Student: How does an antibody grip a small helical surface where greasy side chains lie among charged ones? It has to cover the former without leaving the latter stripped of water and unpaired. My target is a helix-turn-helix domain-containing protein from Roseobacteraceae.

The target sequence is: MLLPSTDVQINREKHAKIKYLLDLAGSSFSDLASSLALSPSTISSVSLGRSRSRRVEKAISERIGVPESELWPERMADKSEDAA

The starting antibody Fv is: VH: QVQLQESGPGLVKPSETLSLTCTVSGGSINSRRYGWGWIRQPPGKGLEWIGSIHHGGRTVYNPSLKSRVTISVDTSKNQFSLKMNSMTAADTAVYYCAREGITISSGGTPRLLLYFDYWGQGTLVTVSS VL: QSALTQPPSVSGAPGQRVAISCTGSSALIGPYNSVHWYQQLPRTAPKLLIYGSTERPSGVPDRFSGSQSGTSASLVITGLQPEDEADYFCQSAPPLDLESVFGTGTKVTVL

Folding the sequences together gives this model.
């Protein structure tokens, strides 16, 4: 049985903010999906926090002009686990 | 080319609600590329952003004013409005409406830019008995 | 700490160079956040002078220039002219929250 520790935290507020910022930038999940050759549901899943993709997260960050560290602060915690 | 004009009362009694309207001409208020903001300036003092409304009706407010501010849009009249409750003497100021440009910078790290590219001439609102 | 701080005043003779600083926290001025500048002539509305830290809108003379480094931004006026006597304000909107903050303002006096 797989551990449900992979992304159990859905963040609907952040998801709505990302959609809003994409719209302000004249873009959409569909536009990002096309540019990355992925489905819109893949983009939406990353935005919701259901899955992680560095490629998608970087694309979102660059399109809306917000750093990955502000959009996904939890990734910084993941990277520091075995520093010692 | 785009022009903004504030209208509303110049005198408001303490504890009452300020209601201002900004009429936009020379461009559509219902544009994805622009937001619409209210900024105020007490006499002889600096500028304070009150809030903005963006495409789709989403609002962002100054946290210090948020509890008593509402910004709305009437697309049929090409206008946006400010309501501010519970006015006090400290709210005496020139109130400006402005168009908020929304762009992504190019070169280097992309950045979301929000800045006020066209302003109304301002309207003085005095809060006095 | 949501403040953008500017010197209250600067002055210069006609033809000289003046610089106005705008400083804030890394949340207000940083690699993902730009600074915009406004000129407010006496008894008039502010006018956009610089956006994106360095860009001049059409119609703004090239003697106005902007820059950003670290948590600081600067507006420079070269060839100072009597009509440059005005108040100058910086502004930024932090990335995720989009909550605009104006600087404290700087009065430029032409001697």
């Amino acid at each position: 049985m797989l551990l449900p520790s992979t992304d159990v935290q859905i963040n609907r507020e952040k998801h709505a903010k990302i959609k809003y910022l994409l719209d302000l930038a004249g873009s959409s999940f569909s536009d990002l999906a096309s540019s990355l050759a992925l489905s819109p549901s893949t983009i939406s899943s990353v935005s919701l926090g259901r899955s992680r993709s560095r490629r998608v997260e970087k694309a979102i960050s660059e399109r809306i002009g917000v750093p990955e560290s502000e959009l996904w602060p939890e990734r910084m915690a993941d990277k520091s686990e075995d520093a010692a | 080319q785009v022009q903004l004009q504030e209208s509303g009362p110049g005198l408001v009694k303490p504890s009452e609600t300020l209601s201002l309207t900004c009429t936009v001409s020379g461009g559509s208020i219902n544009s994805r590329r622009y937001g619409w903001g209210w900024i105020r300036q007490p006499p002889g003092k600096g500028l304070e952003w009150i809030g903005s409304i963006h495409h789709g009706g989403r609002t962002v407010y100054n946290p210090s004013l948020k509890s008593r501010v509402t910004i709305s849009v009437d697309t049929s009249k090409n206008q946006f409005s400010l309501k501010m409750n519970s006015m006090t003497a400290a709210d005496t100021a020139v109130y400006y409406c402005a168009r908020e440009g929304i762009t992504i910078s190019s070169g280097g790290t992309p950045r979301l830019l929000l800045y006020f590219d066209y302003w109304g001439q301002g309207t003085l609102v005095t809060v006095s008995s | 700490q949501s403040a953008l701080t500017q010197p209250p005043s600067v002055s210069g003779a006609p033809g000289q160079r003046v610089a106005i600083s705008c400083t804030g926290s890394s949340a207000l001025i940083g690699p993902y956040n730009s600074v915009h500048w406004y000129q407010q002539l006496p008894r008039t509305a502010p006018k956009l002078l610089i956006y994106g830290s360095t860009e001049r809108p059409s119609g703004v003379p090239d003697r106005f220039s902007g820059s950003q480094s670290g948590t600081s931004a600067s507006l420079v006026i070269t060839g100072l002219q009597p009509e440059d006597e005005a108040d100058y304000f910086c502004q930024s909107a932090p990335p995720l929250d989009l909550e605009s903050v104006f600087g404290t303002g700087t009065k430029v006096t032409v001697l």

Tutor: Every structure and outcome here is a model's prediction, with no measurement behind it. H: and L: mark the antibody's heavy and light chains, each numbered sequentially, and unprefixed residues belong to the target.

Student: Take H:Arg111Asp with L:Leu96Pro. The arginine, in CDR-H3, grazes Gly65. The leucine, in CDR-L3, packs on Val66 and hydrogen-bonds to Lys17 through its backbone. Do they leave binding better or worse?

Tutor: Far worse, by prediction. No reliable pose emerges, so new contacts are unknown. Proline may distort the loop, but the charge reversal could also be responsible.

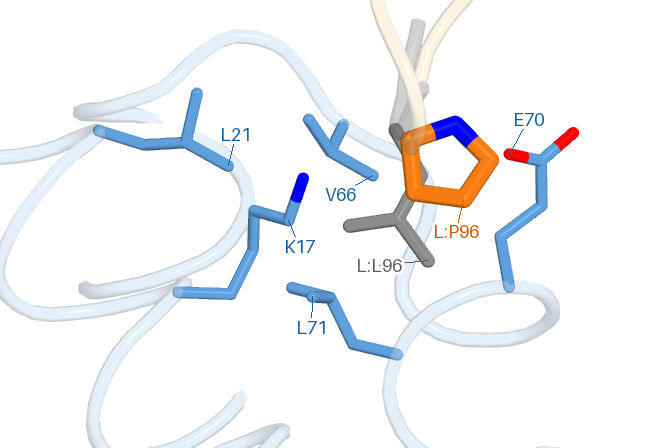
L:Leu96Pro is overlaid on the earlier pose near Lys17 and Val66, with the old side chain gray, the new one orange and target residues blue. In every panel, a dashed line is a polar contact in that particular model; the text counts only contacts that most of the models share.

Student: In CDR-H1, H:Arg32 forms a salt bridge with Asp23; in CDR-H2, H:Val60 brushes Tyr20. Do H:Arg32Lys and H:Val60Ile improve recognition?

Tutor: No, predicted recognition is about unchanged, so the start stays. Lysine keeps the bridge and isoleucine still only brushes Tyr20, as suits two conservative substitutions.

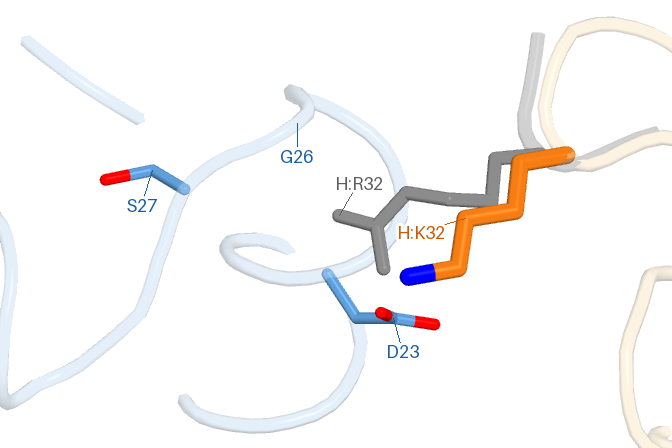
H:Arg32Lys is shown with Asp23, Gly26 and Ser27.

Student: L:Pro95 and L:Leu96 both rest on Val66. Which way would L:Pro95Asp with L:Leu96Ile move binding?

Tutor: Downward in the model, with no trustworthy pose. A carboxylate may sit badly against Val66, or branched isoleucine may crowd the loop; this variant cannot separate them.

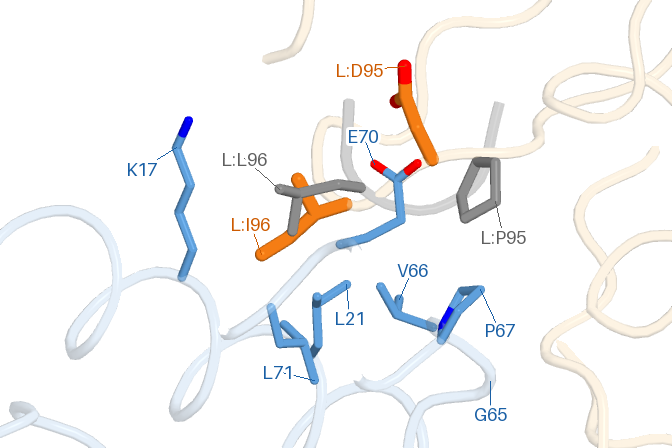
L:Pro95Asp and L:Leu96Ile are shown with Lys17, Val66 and Glu70.

Student: Tell me whether L:Leu96Tyr alone, replacing that leucine against Val66 and Lys17, leaves binding better or worse.

Tutor: Better, as computed, and it becomes the best design so far. Tyrosine keeps the backbone hydrogen bond and packs on Lys17, Leu21, Val66, Glu70 and Leu71. Its broad ring probably covers hydrophobic surface that leucine leaves open, while its hydroxyl can tolerate the charged rim.

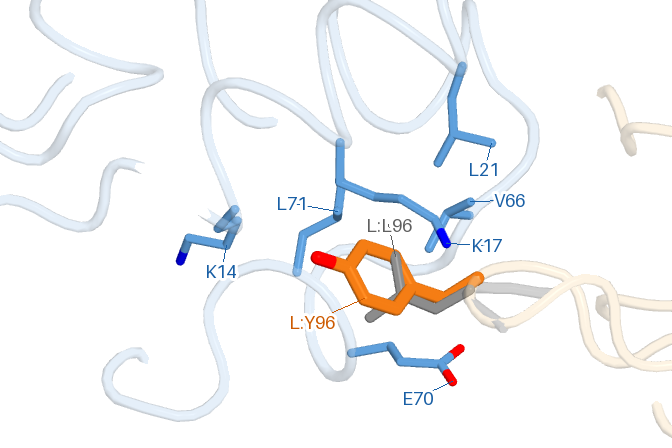
L:Leu96Tyr is shown with Lys17, Leu21, Val66, Glu70 and Leu71.

Student: Neither L:Glu55 in CDR-L2 nor L:Ala93 in CDR-L3 touches the target steadily. Do L:Glu55Lys and L:Ala93Leu improve recognition?

Tutor: Yes, modelled recognition improves, and both carry forward. Neither new residue makes steady contact, but L:Tyr32 in CDR-L1 now packs on Gly65 and Val66 as well as Pro67. The effect may be indirect; the contacts don't reveal which substitution matters.

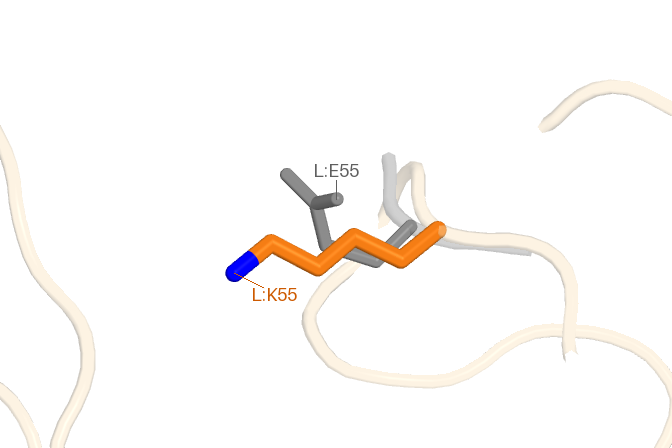
L:Glu55Lys is shown, with no target residue near enough to draw.

Student: H:Ile102 in CDR-H3 packs on Leu24, and L:Tyr32 covers Gly65 through Pro67. Where would H:Ile102Leu with L:Tyr32Asn move binding?

Tutor: Downward, the model predicts, so neither is kept. The leucine hardly reaches Leu24. Asparagine hydrogen-bonds to the Gly65 backbone and retains Pro67, but loses Val66. One polar bond apparently cannot repay thinner packing in two places.

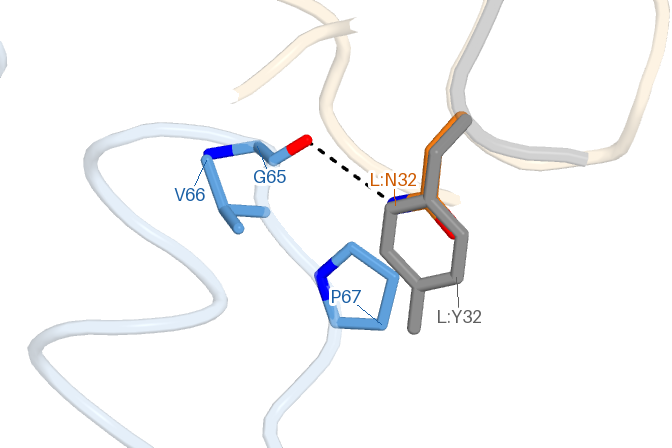
L:Tyr32Asn is shown with Gly65, Val66 and Pro67.

Student: Consider L:Lys55Asn, at a position without steady contact, and L:Tyr96Leu, replacing the ring that spans Leu21, Val66 and Leu71. Is binding better or worse than in the best design so far?

Tutor: Predicted binding is worse. Asparagine stays clear of the target, and leucine packs only on Lys17 and Val66, without the backbone bond. L:Pro95 gains Pro67 and L:Asp97 bridges to Lys17, but these seem not to replace the ring.

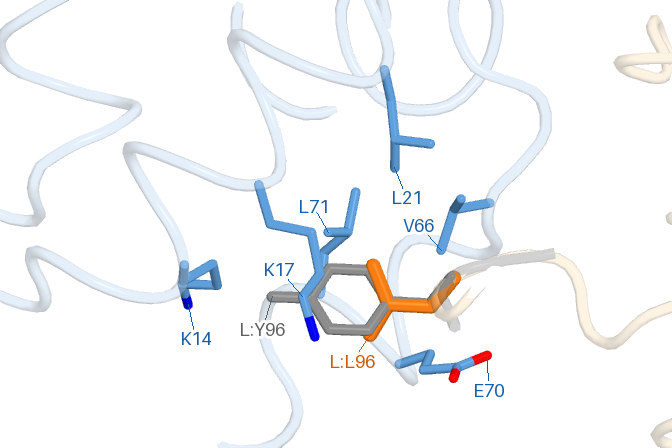
L:Tyr96Leu is shown with Lys17, Leu21, Val66 and Leu71.

Student: H:Arg32 pairs with Asp23, and L:Pro95 sits on Val66. Do H:Arg32Tyr and L:Pro95Leu improve recognition?

Tutor: No, computed recognition worsens greatly. The new tyrosine merely skims Asp23 and Gly26. Leucine packs on Val66 and Pro67, yet L:Tyr96 loses Leu21. The missing salt bridge, a loop no longer braced by proline, or both could explain it.

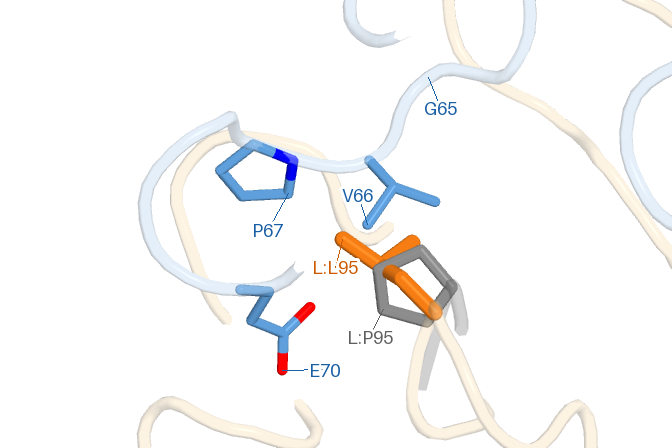
L:Pro95Leu is shown with Gly65, Val66, Pro67 and Glu70.

Student: In the best design so far, H:Ile104 in CDR-H3 lightly touches Ala25 and Arg63, and L:Asp97 grazes Lys17. In what direction would H:Ile104Val with L:Asp97Glu move binding?

Tutor: Upward, by prediction, and both are kept. Valine packs on Ala25, perhaps because a smaller side chain settles closer. The glutamate lies near Glu70, where like charges should repel, so the contacts offer no reason for it to help. Neither substitution is tested alone.

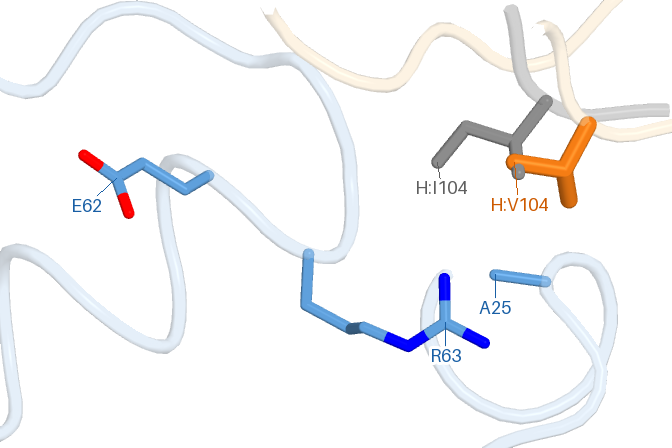
H:Ile104Val is shown with Ala25, Glu62 and Arg63.

Student: H:Arg58 in CDR-H2 packs on Tyr20 and bridges to Asp23, while L:Leu98 packs on Leu21. Do H:Arg58Ser and L:Leu98Phe leave binding better or worse?

Tutor: Worse in the model, and the pose shifts. Phenylalanine reaches Lys14, Lys17, Leu21 and Leu71; serine touches Lys19 and hydrogen-bonds to Asp23. However, H:Arg32 also loses its bridge to Asp23, and H:His54 loses its Tyr20 hydrogen bond and Leu24 packing. The new contacts seem to come at the cost of the heavy chain's anchors.

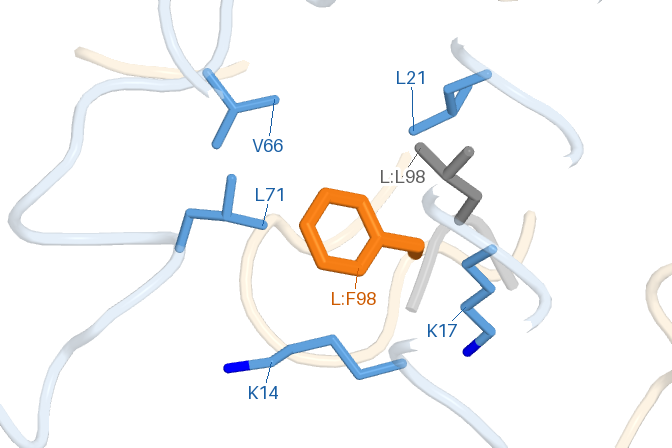
L:Leu98Phe is shown with Lys14, Lys17, Leu21 and Leu71, the old binder overlaid on the new pose.

Student: L:Tyr32 lies on Val66 and Pro67, and L:Tyr96 on Lys17, Leu21, Val66 and Leu71. Does L:Tyr32Phe with L:Tyr96Leu improve recognition?

Tutor: No, predicted recognition is much poorer. Phenylalanine covers Gly65 through Pro67, and L:Glu97 leaves Glu70 to pair with Lys17. But leucine gives up Leu21, Leu71 and the backbone bond. That is the likelier cause, though the lost hydroxyl at L:32 may contribute.

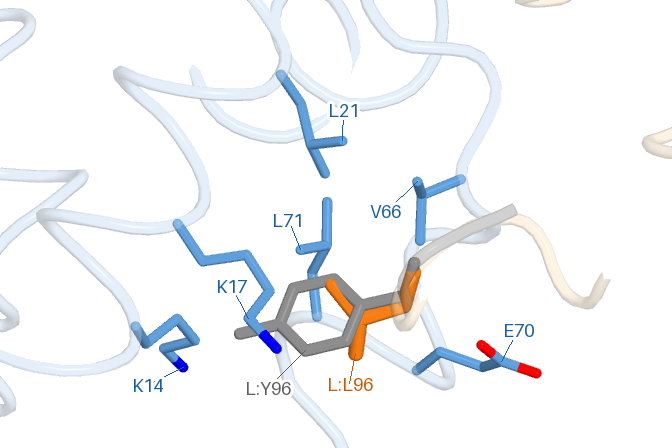
L:Tyr96Leu is shown with Lys17, Leu21, Val66 and Leu71.

Student: Suppose L:Tyr96Leu, removing that same ring, comes with L:Glu97Asp, shortening the acid beside Glu70. Which way does binding move?

Tutor: Sharply downward, as modelled. Aspartate bridges to Lys17 and L:Leu98 gains Tyr20, but the new leucine packs only on Lys17, Val66 and Glu70. Again, tidier charge pairing apparently cannot make up for lost contact with Leu21 and Leu71.

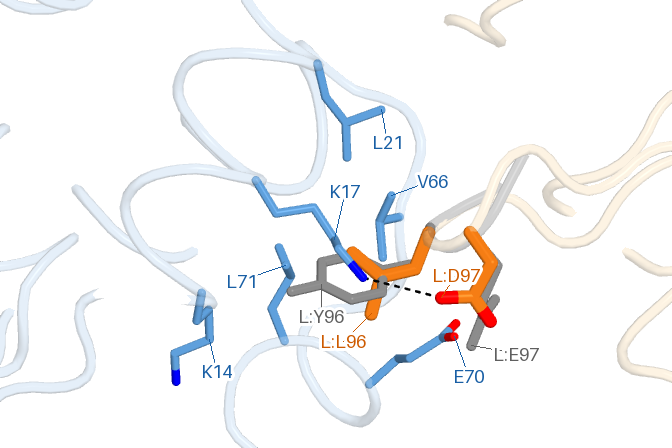
L:Tyr96Leu and L:Glu97Asp are shown with Lys17, Leu21, Glu70 and Leu71.

Student: L:Tyr32 and L:Pro95 share Val66, and the tyrosine also touches Pro67. Is binding better or worse with L:Tyr32Ile and L:Pro95Ser?

Tutor: Far worse, the model says. Isoleucine covers Gly65 through Pro67, but serine only grazes Val66 and Glu70. Although L:Glu97 pairs with Lys17, L:Tyr96 loses Leu21 and its backbone bond. Proline may be what holds that neighbouring ring in place, though two substitutions blur the inference.

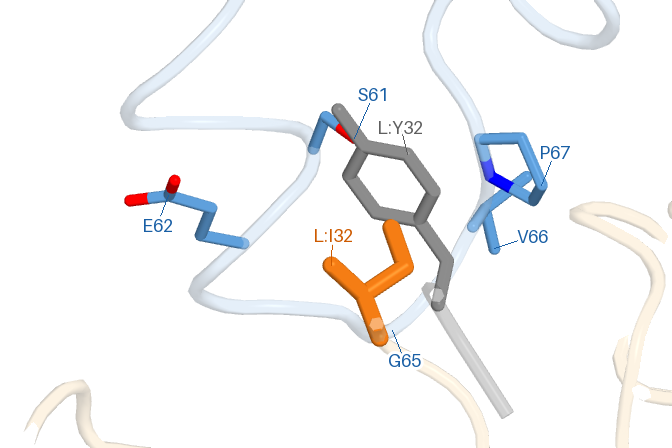
L:Tyr32Ile is shown with Gly65, Val66 and Pro67, the old binder overlaid on the new pose.

Student: H:Arg32 bridges to Asp23, and H:Thr59 in CDR-H2 has no steady contact. Do H:Arg32Lys and H:Thr59Ile improve recognition?

Tutor: No, computed recognition is about equal, and neither is adopted. Isoleucine makes no steady contact, L:Leu98 gains Tyr20, and this time lysine barely reaches Asp23. A nearby positive charge may therefore suffice without a firm bridge.

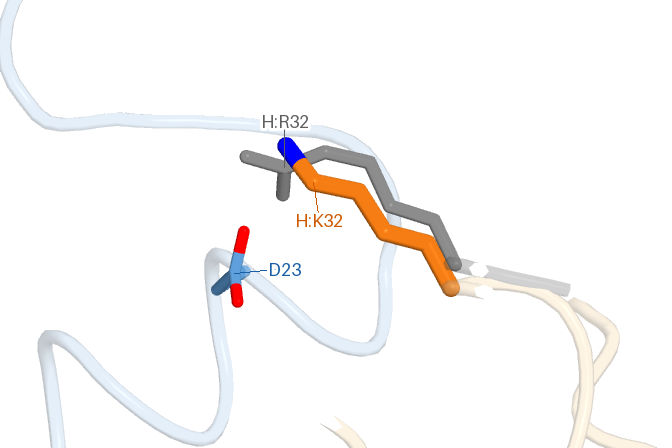
H:Arg32Lys is shown with Asp23.

Student: H:Leu112 in CDR-H3 packs on Leu24 and Ala25, and L:Leu98 on Leu21. In what direction would H:Leu112Ile with L:Leu98Phe move binding?

Tutor: Steeply downward, by prediction. Isoleucine trades Ala25 for Leu21, both new side chains press on Leu21 and Leu24, and H:His54 loses Leu24. Crowding is a plausible cause, and H:His54 also loses that contact in the other variant with phenylalanine here.

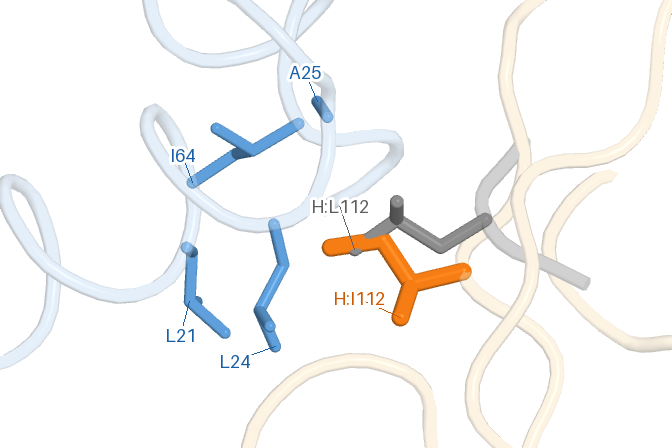
H:Leu112Ile is shown with Leu21, Leu24, Ala25 and Ile64.

Student: L:Tyr32Arg and L:Tyr96Thr replace the rings on either side of Val66, one reaching Pro67 and the other Leu21 and Leu71. Is binding better or worse?

Tutor: Predicted binding is far worse, with no dependable pose. A charged side chain and a small polar one probably cover this hydrophobic patch poorly.

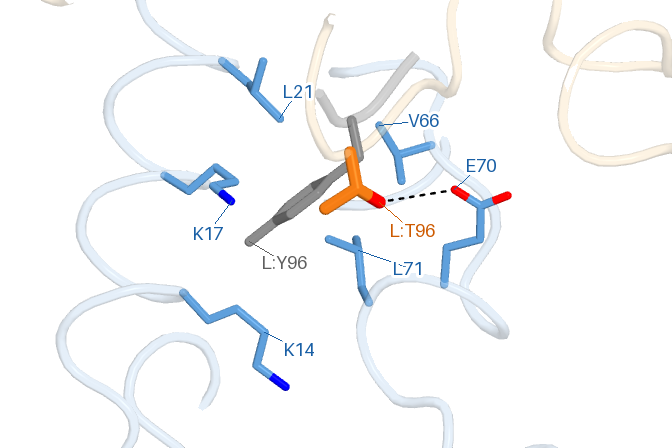
L:Tyr96Thr is shown with Lys17, Leu21, Val66 and Leu71.

Student: Which design comes out best overall?

Tutor: The one carrying H:Ile104Val, L:Glu55Lys, L:Ala93Leu, L:Leu96Tyr and L:Asp97Glu. It is predicted to bind far better than the start, with a confidently modelled interface.

Its sequence is: VH: QVQLQESGPGLVKPSETLSLTCTVSGGSINSRRYGWGWIRQPPGKGLEWIGSIHHGGRTVYNPSLKSRVTISVDTSKNQFSLKMNSMTAADTAVYYCAREGITVSSGGTPRLLLYFDYWGQGTLVTVSS VL: QSALTQPPSVSGAPGQRVAISCTGSSALIGPYNSVHWYQQLPRTAPKLLIYGSTKRPSGVPDRFSGSQSGTSASLVITGLQPEDEADYFCQSLPPYELESVFGTGTKVTVL

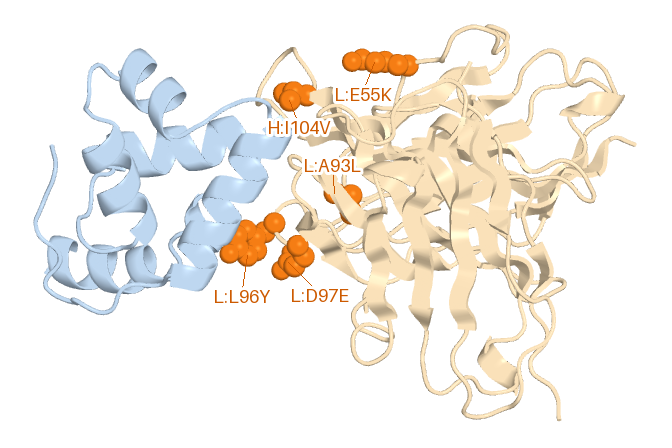
The final complex is shown with the target pale blue, the binder pale orange and the side chains that differ from the start as orange spheres.

Student: So what does this target want from a binder?

Tutor: The predictions favor tyrosine at L:96, spanning Lys17, Leu21, Val66 and Leu71; it is the only substitution shown to help on its own. Beside it they favor proline at L:95 and tyrosine at L:32, covering Val66 and Pro67. Along Leu21, Leu24 and Ala25 they favor closely fitting aliphatic side chains: L:Leu98, H:Ile102, H:Leu112 and H:Val104. H:His54 hydrogen-bonds to Tyr20, while H:Arg58 and H:Arg32 supply positive charge for Asp23, with lysine tolerated at H:32.

Most of the warnings rest on paired substitutions, but the predictions argue against shrinking L:96, replacing L:Pro95, putting phenylalanine at L:98 or removing positive charge near Asp23. Above all, avoid trading hydrophobic coverage for an extra hydrogen bond or a salt bridge to Lys17.